# Nanobody edits against a HEAT repeat domain-containing protein from Methanosarcinales

Target sequence, possibly one domain of the protein: MVEALINEDASVRKYAAMGLTQVSDKKAIKPLIHALDDEDIRVRKYAAKALGNIGEDVIEPLVKILENKDNFSKKRLLRAVVEALGFVGNSKAVDPLIRALSIKDVYVKKVAALALGKLNNPKVIKSLENCLNDENKQVKEAAKQSIDMIKRKKNY

Starting nanobody, numbered sequentially along the chain: QVQLVESGGGLVQAGGSLRLSCVVSGSVSSTILMGWYRQAPGKQRELVAAIIIGGPTYYVDSVKGRFTISKDNAKKTVYLQMNSLKPEDTADYFCNLLMLTDNLTSVWGQGTQVTVSS

Co-folded model of the target and the binder:
């Protein structure tokens, strides 16, 4: 199947995922989703970026992962899925990312808030402002950073 | 169908040099990575050097500064220049193309043996 993405050497898996960032082909979606739960953080980050480069065709499969209750304890998978949705850079990812702000995990919330900051949609500002009330400092900081980033994109 | 033929291996003294060549036949339009791997006796196959199409080159730390990967598109050939060879470089060396067709698949050559004597 996807030999290089399941290789026992993480360097090989990383370089396969890096190579896939250079393509925008739906055929890579399934193997890249598998790599989102890789034990190596670099593999996960390249897989998320490669999925984002494919574009909106990845949104439905990624949302299904977020909505599947069997995955709610798989925090590194959820974090990587949210990163991938952020890389899509498309308004269709807005609602799934806003829903991810309600996931009870600090790192997932932080990643969702940062991902929303990369989107140019005024709808996200209200959701990010609600995150300024979060009790966790990292979530508040991510929300503040993302609000600032969105304000710069508006060309005031 | 893509086929890879390696050459350039052999016996060499420590400190010496070899250049491995990998000639590619067939269509390469789906290639995302071109690489050299090696496998020493009793060890797992490891990536030694790679060219990511549209991206950077990679070298494993043990060969950095000594090995250089390159390609010649006109000749459809991938090279591995190996300088300052050490006995621990002794291995079977394999050329590999990573291709995205219906799936992500590897195409391998038959390998070429490199032996570095002390």
């Amino acid at each position: 199947m996807v030999e290089a993405l399941i290789n026992e050497d993480a360097s090989v898996r990383k370089y396969a995922a890096m190579g896939l960032t250079q393509v925008s082909d739906k055929k890579a979606i399934k193997p890249l989703i598998h790599a989102l739960d890789d034990e190596d953080i670099r593999v996960r980050k390249y897989a998320a970026k490669a999925l984002g480069n494919i574009g909106e065709d990845v949104i439905e499969p990624l949302v299904k992962i977020l909505e599947n209750k069997d995955n709610f304890s798989k925090k590194r998978l959820l974090r990587a899925v949210v990163e991938a949705l952020g890389f899509v850079g498309n308004s269709k990812a807005v609602d799934p990312l806003i829903r991810a702000l309600s996931i009870k995990d600090v790192y997932v919330k932080k990643v969702a808030a940062l991902a929303l900051g990369k989107l140019n949609n005024p709808k996200v500002i209200k959701s990010l402002e609600n995150c300024l009330n979060d009790e966790n400092k990292q979530v508040k900081e991510a929300a503040k950073q993302s609000i600032d980033m969105i304000k710069r994109k508006k060309n005031y | 169908q893509v086929q890879l033929v390696e050459s350039g291996g052999g016996l060499v003294q420590a400190g010496g040099s070899l250049r491995l060549s990998c000639v590619v036949s067939g269509s390469v339009s789906s290639t995302i990575l071109m690489g050299w791997y090696r496998q020493a006796p009793g060890k797992q196959r490891e990536l030694v050097a790679a060219i990511i199409i549209g991206g950077p080159t990679y070298y494993v730390d043990s060969v950095k500064g000594r090995f250089t990967i390159s390609k010649d598109n006109a000749k459809k050939t991938v090279y591995l220049q190996m300088n300052s060879l050490k006995p621990e470089d002794t291995a079977d060396y394999f050329c590999n193309l990573l291709m995205l067709t219906d799936n992500l698949t590897s195409v391998w050559g038959q390998g070429t043996q490199v032996t570095v004597s002390s």

All structures and binding outcomes here are computed predictions, with no experiment behind them.

## Asp102 to Tyr

The first mutant trades an acid in the binder's CDR3 for an aromatic ring. The starting design, our first incumbent, has no reliable pose, so Asp102 has no known partner. For the Tyr102 variant, predicted affinity relative to the incumbent falls. Its placement is just as uncertain, leaving no contacts to explain the drop.

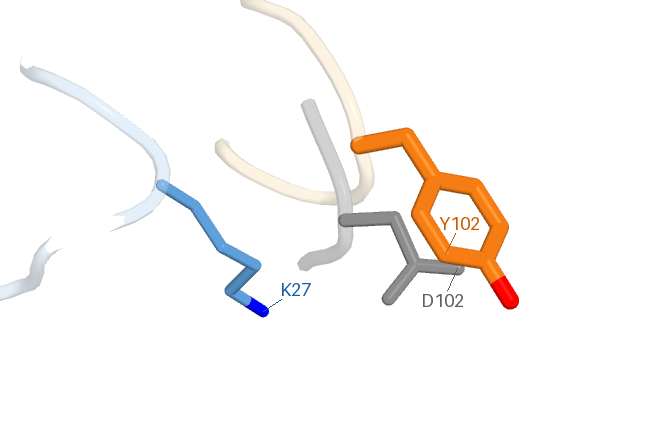
Asp102 to Tyr near target Lys27, with the old side chain gray, the new one orange and the target's residues blue. The close-ups each come from a single predicted structure, whose polar contacts are dashed; only those that persist from model to model count as bonds in the text.

## Ile32 to Pro

Ile32 lies in CDR1 and has no dependable contacts in the starting design. With Pro there, the affinity prediction goes down. The binder remains unplaced. Proline restricts the backbone and may distort the loop, though no contacts confirm this.

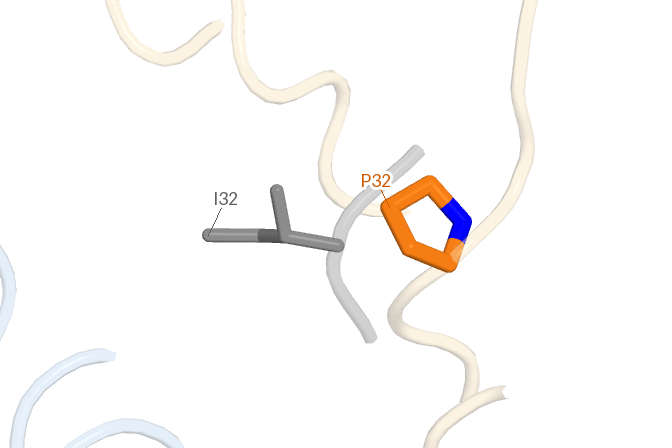
Ile32 to Pro, with the old binder laid onto the new pose and no target residue close enough to draw.

## Asp102 to Trp and Ser106 to Tyr

Two small polar CDR3 residues, neither with an established partner, become large aromatics. The binder with both edits is predicted to underperform the incumbent. The added bulk produces no settled pose, and the two effects cannot be separated.

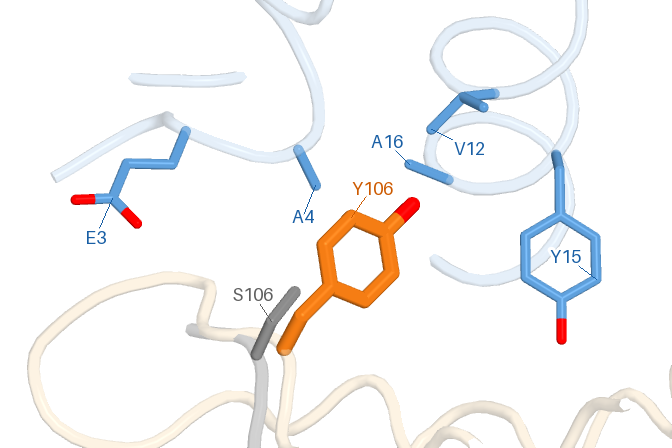
Ser106 to Tyr with target Glu3, Ala4, Val12, Tyr15 and Ala16.

## Asp102 to Thr and Ser106 to Arg

The same unplaced pair now loses a negative charge and gains a positive one. For this variant, predicted affinity falls, again without a trustworthy pose. Every mutant so far that removes Asp102 does worse, but the structures do not say why.

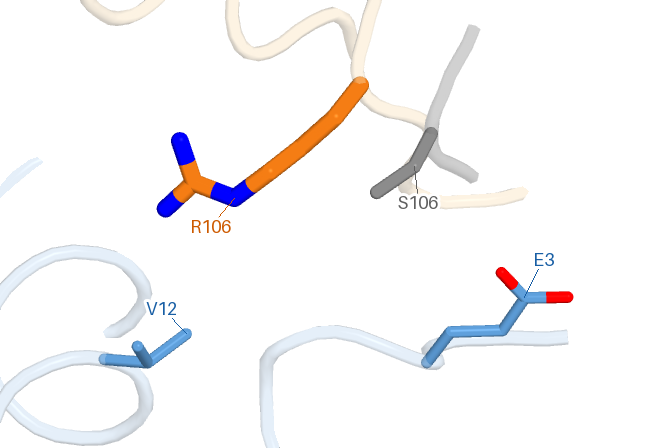
Ser106 to Arg with target Glu3 and Val12.

## Ile53 to Leu

This CDR2 edit moves a side-chain branch one carbon away from the backbone, at a position with no assignable contacts. The affinity prediction goes up, and the mutant becomes the incumbent. The binder now adopts a credible pose, with Leu53 against target Gln22. Leucine's shape probably suits that helical surface better, since size and hydrophobicity hardly change.

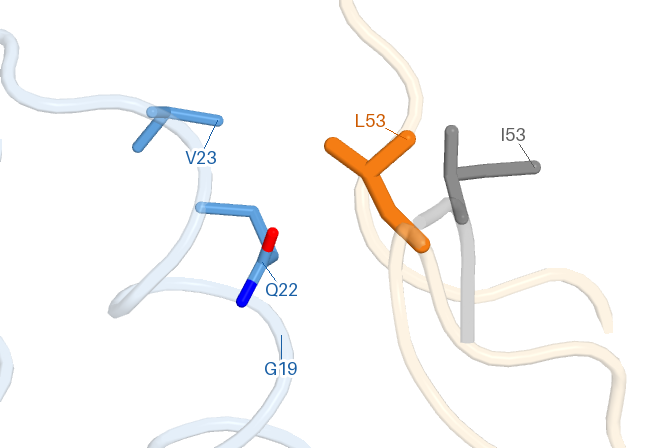
Ile53 to Leu with target Gly19, Gln22 and Val23.

## Thr105 to Ile

Thr105 in CDR3 makes no consistent contact with the target. The binder with Ile105 is predicted to bind less well than the incumbent, and its pose becomes uncertain. No lost contact accounts for this; the polar threonine may help shape the loop.

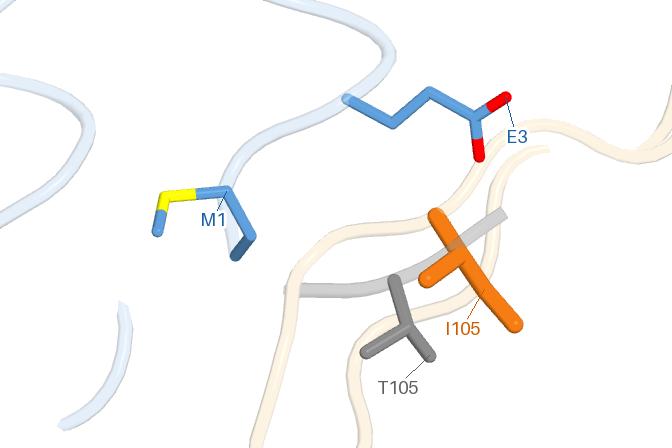
Thr105 to Ile with target Met1 and Glu3.

## Thr101 to Pro and Leu104 to Tyr

In CDR3, the backbone of Thr101 hydrogen-bonds to target Lys27, while Leu104 nestles against target Val2, Leu5, Leu20 and Pro31. For the double mutant, predicted affinity falls sharply. No reliable pose survives. Proline could disturb the bonded backbone and tyrosine could overfill the hydrophobic patch, so either edit may be responsible.

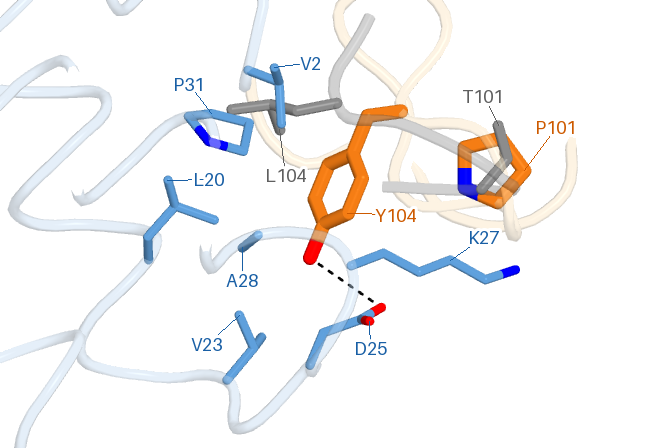
Leu104 to Tyr and Thr101 to Pro with target Val2, Leu20, Lys27, Pro31 and neighbors.

## Ile32 to Trp and Leu104 to Tyr

In the incumbent, Ile32 rests on target Gly19 and Leu20, and Leu104 covers the hydrophobic patch that also includes Leu20. The affinity prediction drops steeply, and the pose dissolves. Two large rings probably crowd a surface that fits aliphatic side chains, although neither edit is tested alone.

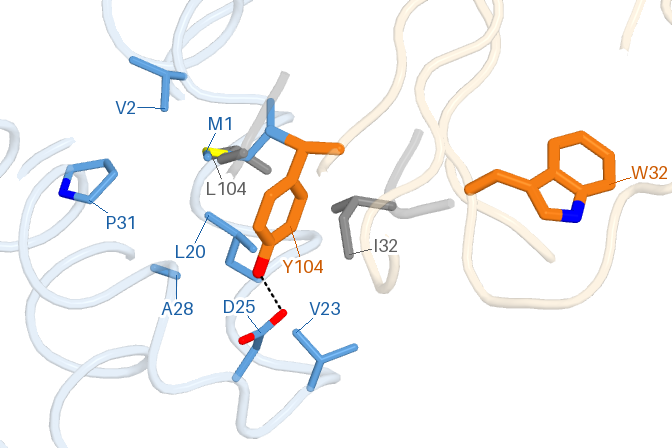
Leu104 to Tyr and Ile32 to Trp with target Val2, Leu20, Val23, Pro31 and neighbors.

## Leu33 to Thr

Leu33 in CDR1 lies against the ring of target Tyr15. The binder with Thr33 is predicted to fall far short of the incumbent and can no longer be placed reliably. Threonine is shorter and more polar, so it likely fails to cover the ring. As a single edit, this points to Leu33 as an anchor.

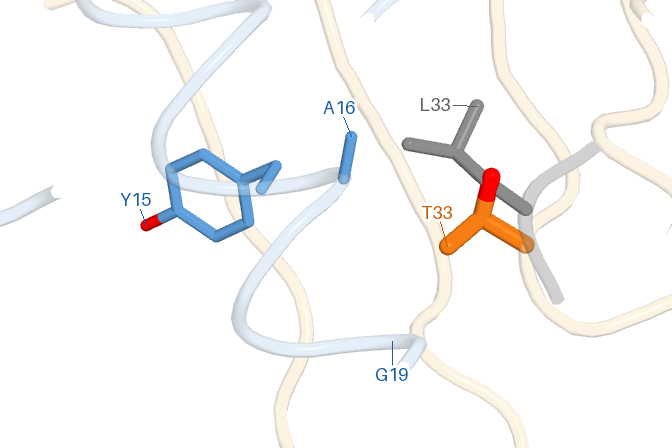
Leu33 to Thr with target Tyr15, Ala16 and Gly19.

## Ile52 to Asn and Gly54 to Asp

In CDR2, Ile52 contacts target Tyr15 and Met18, and Gly54 just grazes target Gln22. For this variant, predicted affinity falls. Its pose is unresolved. Asparagine would be a poor partner for two largely nonpolar side chains, but replacing a flexible glycine with a charged residue could also be costly.

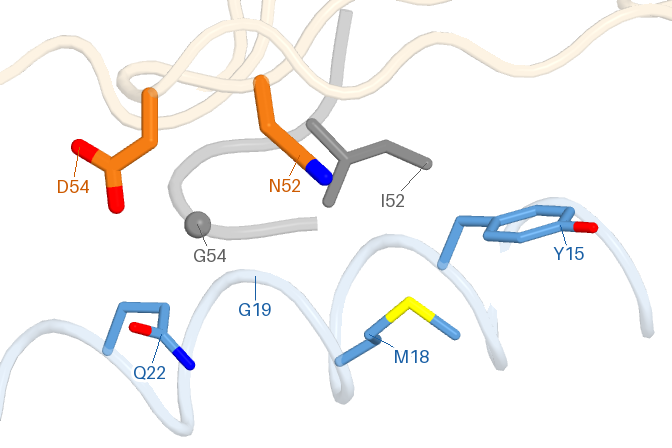
Ile52 to Asn and Gly54 to Asp, laid onto the earlier pose, with target Tyr15, Met18, Gly19 and Gln22.

## Pro56 to Asp and Ser106 to Gln

Pro56 in CDR2 brushes target Met18, and Ser106 in CDR3 skims target Met1, Glu3 and Ala4. The affinity prediction stays about level, and the incumbent is kept. Asp56 finds no lasting partner, while Gln106 only just reaches target Asn7. Both positions seem peripheral enough to accept polar replacements.

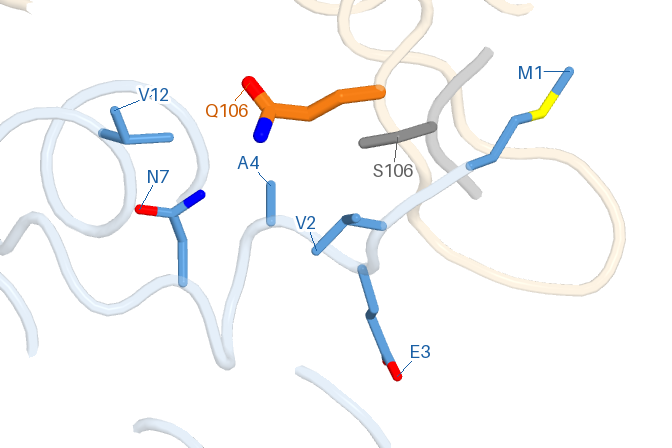
Ser106 to Gln with target Met1, Glu3, Ala4, Asn7 and neighbors.

## Tyr58 to Val

Tyr58 in CDR2 leans on target Tyr15. The binder with Val58 is predicted to outbind the incumbent by a wide margin and replaces it, retaining Leu53. Valine keeps the Tyr15 contact, and the binder's framework residue Leu47 now joins in. The smaller side chain probably lets the target's ring settle more closely among the binder's aliphatic residues.

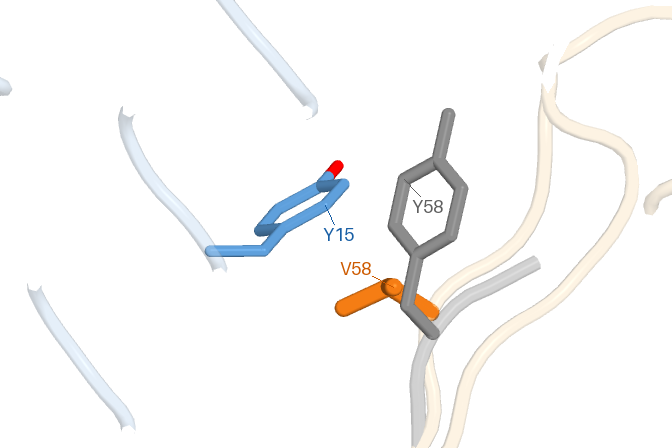
Tyr58 to Val with target Tyr15.

## Asn103 to Glu

Asn103 in CDR3 has only a glancing contact with target Pro31. For the Glu103 variant, predicted affinity stays roughly level, so the edit is not kept. Glutamate makes no persistent contact, suggesting that its charge is left in solvent.

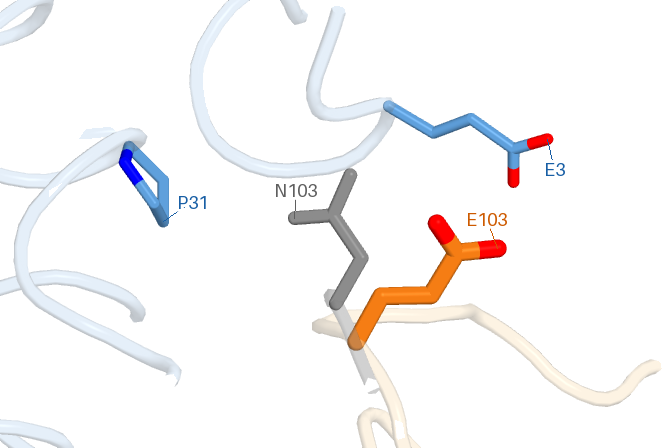
Asn103 to Glu with target Glu3 and Pro31.

## Pro56 to Asn and Ser106 to Asn

Pro56 still brushes target Met18, while Ser106 has no regular partner in this incumbent. The affinity prediction goes up, and both edits are carried forward alongside Leu53 and Val58. Asn56 touches Met18 just as lightly, and Asn106 finds no stable partner. The contacts do not explain the gain, and neither edit can be credited alone.

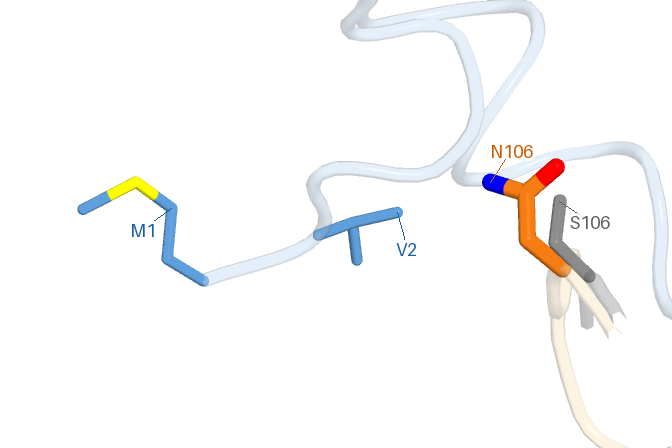
Ser106 to Asn with target Met1 and Val2.

## Thr31 to Ile and Leu100 to Phe

The binder's Thr31, in CDR1, has no sustained contact, while Leu100 in CDR3 sits against target Asp25, Lys27 and Ala28. The binder with both edits is predicted to underperform the incumbent badly. Ile31 stays unengaged. Phe100 adds target Val23 to the existing partners and binder Asp102 forms a salt bridge with Lys27, but Leu104 loses target Pro31. The ring may shift CDR3 out of its best fit, though a cost from Ile31 cannot be excluded.

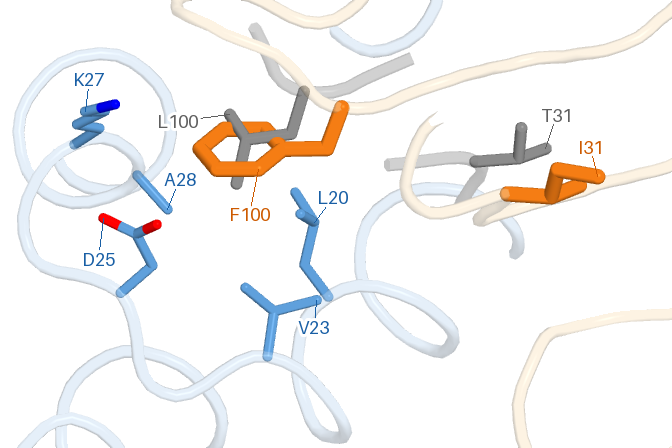
Leu100 to Phe and Thr31 to Ile with target Leu20, Val23, Asp25, Lys27 and Ala28.

## Leu98 to Phe

Leu98 in CDR3 presses on target Ala16. For the Phe98 variant, predicted affinity falls. The ring keeps Ala16 and also reaches target Val2 and Ala4; binder Leu104 gains Val2, and binder Trp108 hydrogen-bonds to target Glu3. However, Leu100 loses target Ala28 and Leu104 loses target Leu5. The extra bulk appears to unseat the neighboring leucines, at a cost the new contacts do not repay.

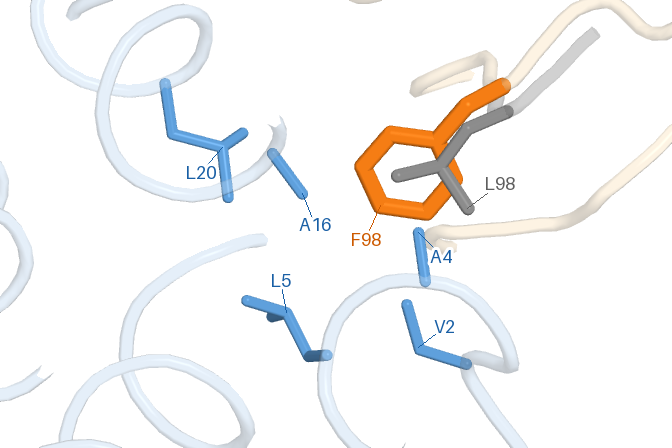
Leu98 to Phe with target Val2, Ala4, Leu5, Ala16 and Leu20.

## Thr101 to Tyr

Thr101 holds target Lys27 through a backbone hydrogen bond. With Tyr there, the affinity prediction goes down. The bond persists and the ring gains no partner, so the contacts leave the decline unexplained. Threonine may support the loop's shape better than either tyrosine or proline.

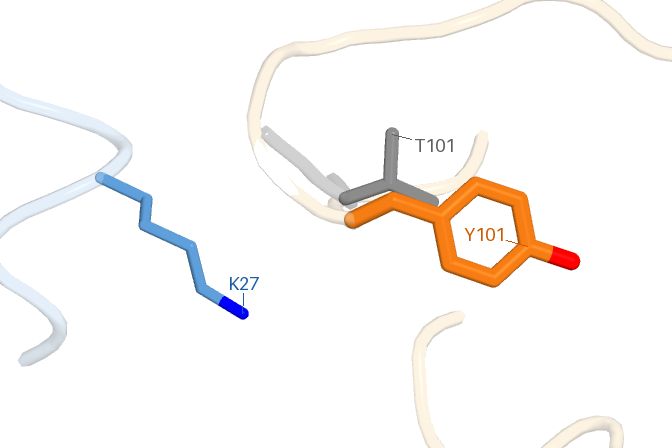
Thr101 to Tyr with target Lys27.

## Leu104 to Val

Leu104 now spans target Ala4, Leu5, Leu20 and Pro31. The binder with Val104 is predicted to underperform the incumbent. Only the Pro31 contact remains, probably because valine is too short to reach across the patch. Together with the two Tyr104 mutants, this suggests a site sized for leucine.

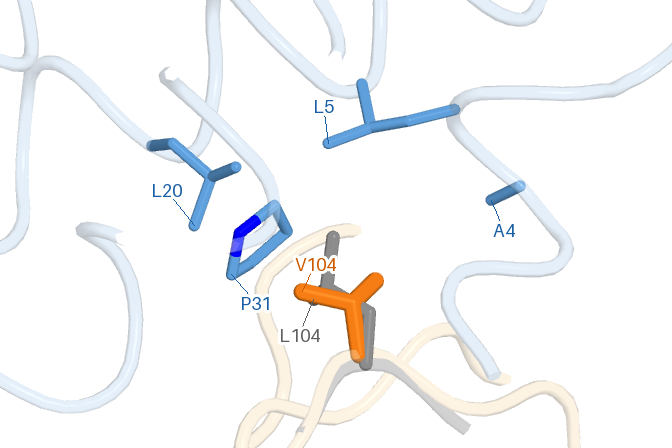
Leu104 to Val with target Ala4, Leu5, Leu20 and Pro31.

## The best design and what the target wants

The best design carries Ile53 to Leu, Pro56 to Asn, Tyr58 to Val and Ser106 to Asn. It has a confidently modelled interface and is predicted to bind far better than the start.

Final sequence: QVQLVESGGGLVQAGGSLRLSCVVSGSVSSTILMGWYRQAPGKQRELVAAIILGGNTVYVDSVKGRFTISKDNAKKTVYLQMNSLKPEDTADYFCNLLMLTDNLTNVWGQGTQVTVSS

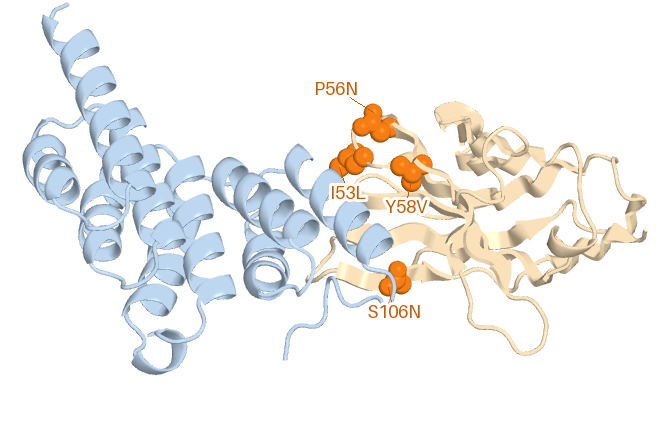
The final complex, with the target pale blue, the binder pale orange and the changed side chains as orange spheres.

The predictions favor a close-fitting, mostly aliphatic surface against the target's N-terminal helices and loops. Target Tyr15 is the hub, surrounded by binder Leu33, Leu47, Ile52 and Val58. It favors hydrophobic reach at 33 and a compact side chain at 58. Along the same target helix, binder Leu98 meets Ala16, Ile32 covers Ala16, Gly19 and Leu20, and Leu53 meets Gly19 and Gln22, where leucine is preferred to isoleucine.

CDR3 supplies a second grip. Leucine is favored at 104, for target Ala4, Leu5, Leu20 and Pro31, and at 100, for target Asp25, Lys27 and Ala28. Thr101 adds a backbone hydrogen bond to Lys27. Binder positions 56, 103 and 106 lie at the margins and accept polar residues, with the Asn56 and Asn106 pair favored.

The predictions argue against shortening Leu33 or Leu104, making Thr105 hydrophobic, and placing aromatic rings at 98 or 101. Rings at 32, 100 and 104 and polar replacement of Ile52 also look unfavorable, though these appear only in paired edits. Extra contacts, even a salt bridge or hydrogen bond, do not improve predicted binding in the mutants where the CDR3 leucines lose part of their hold.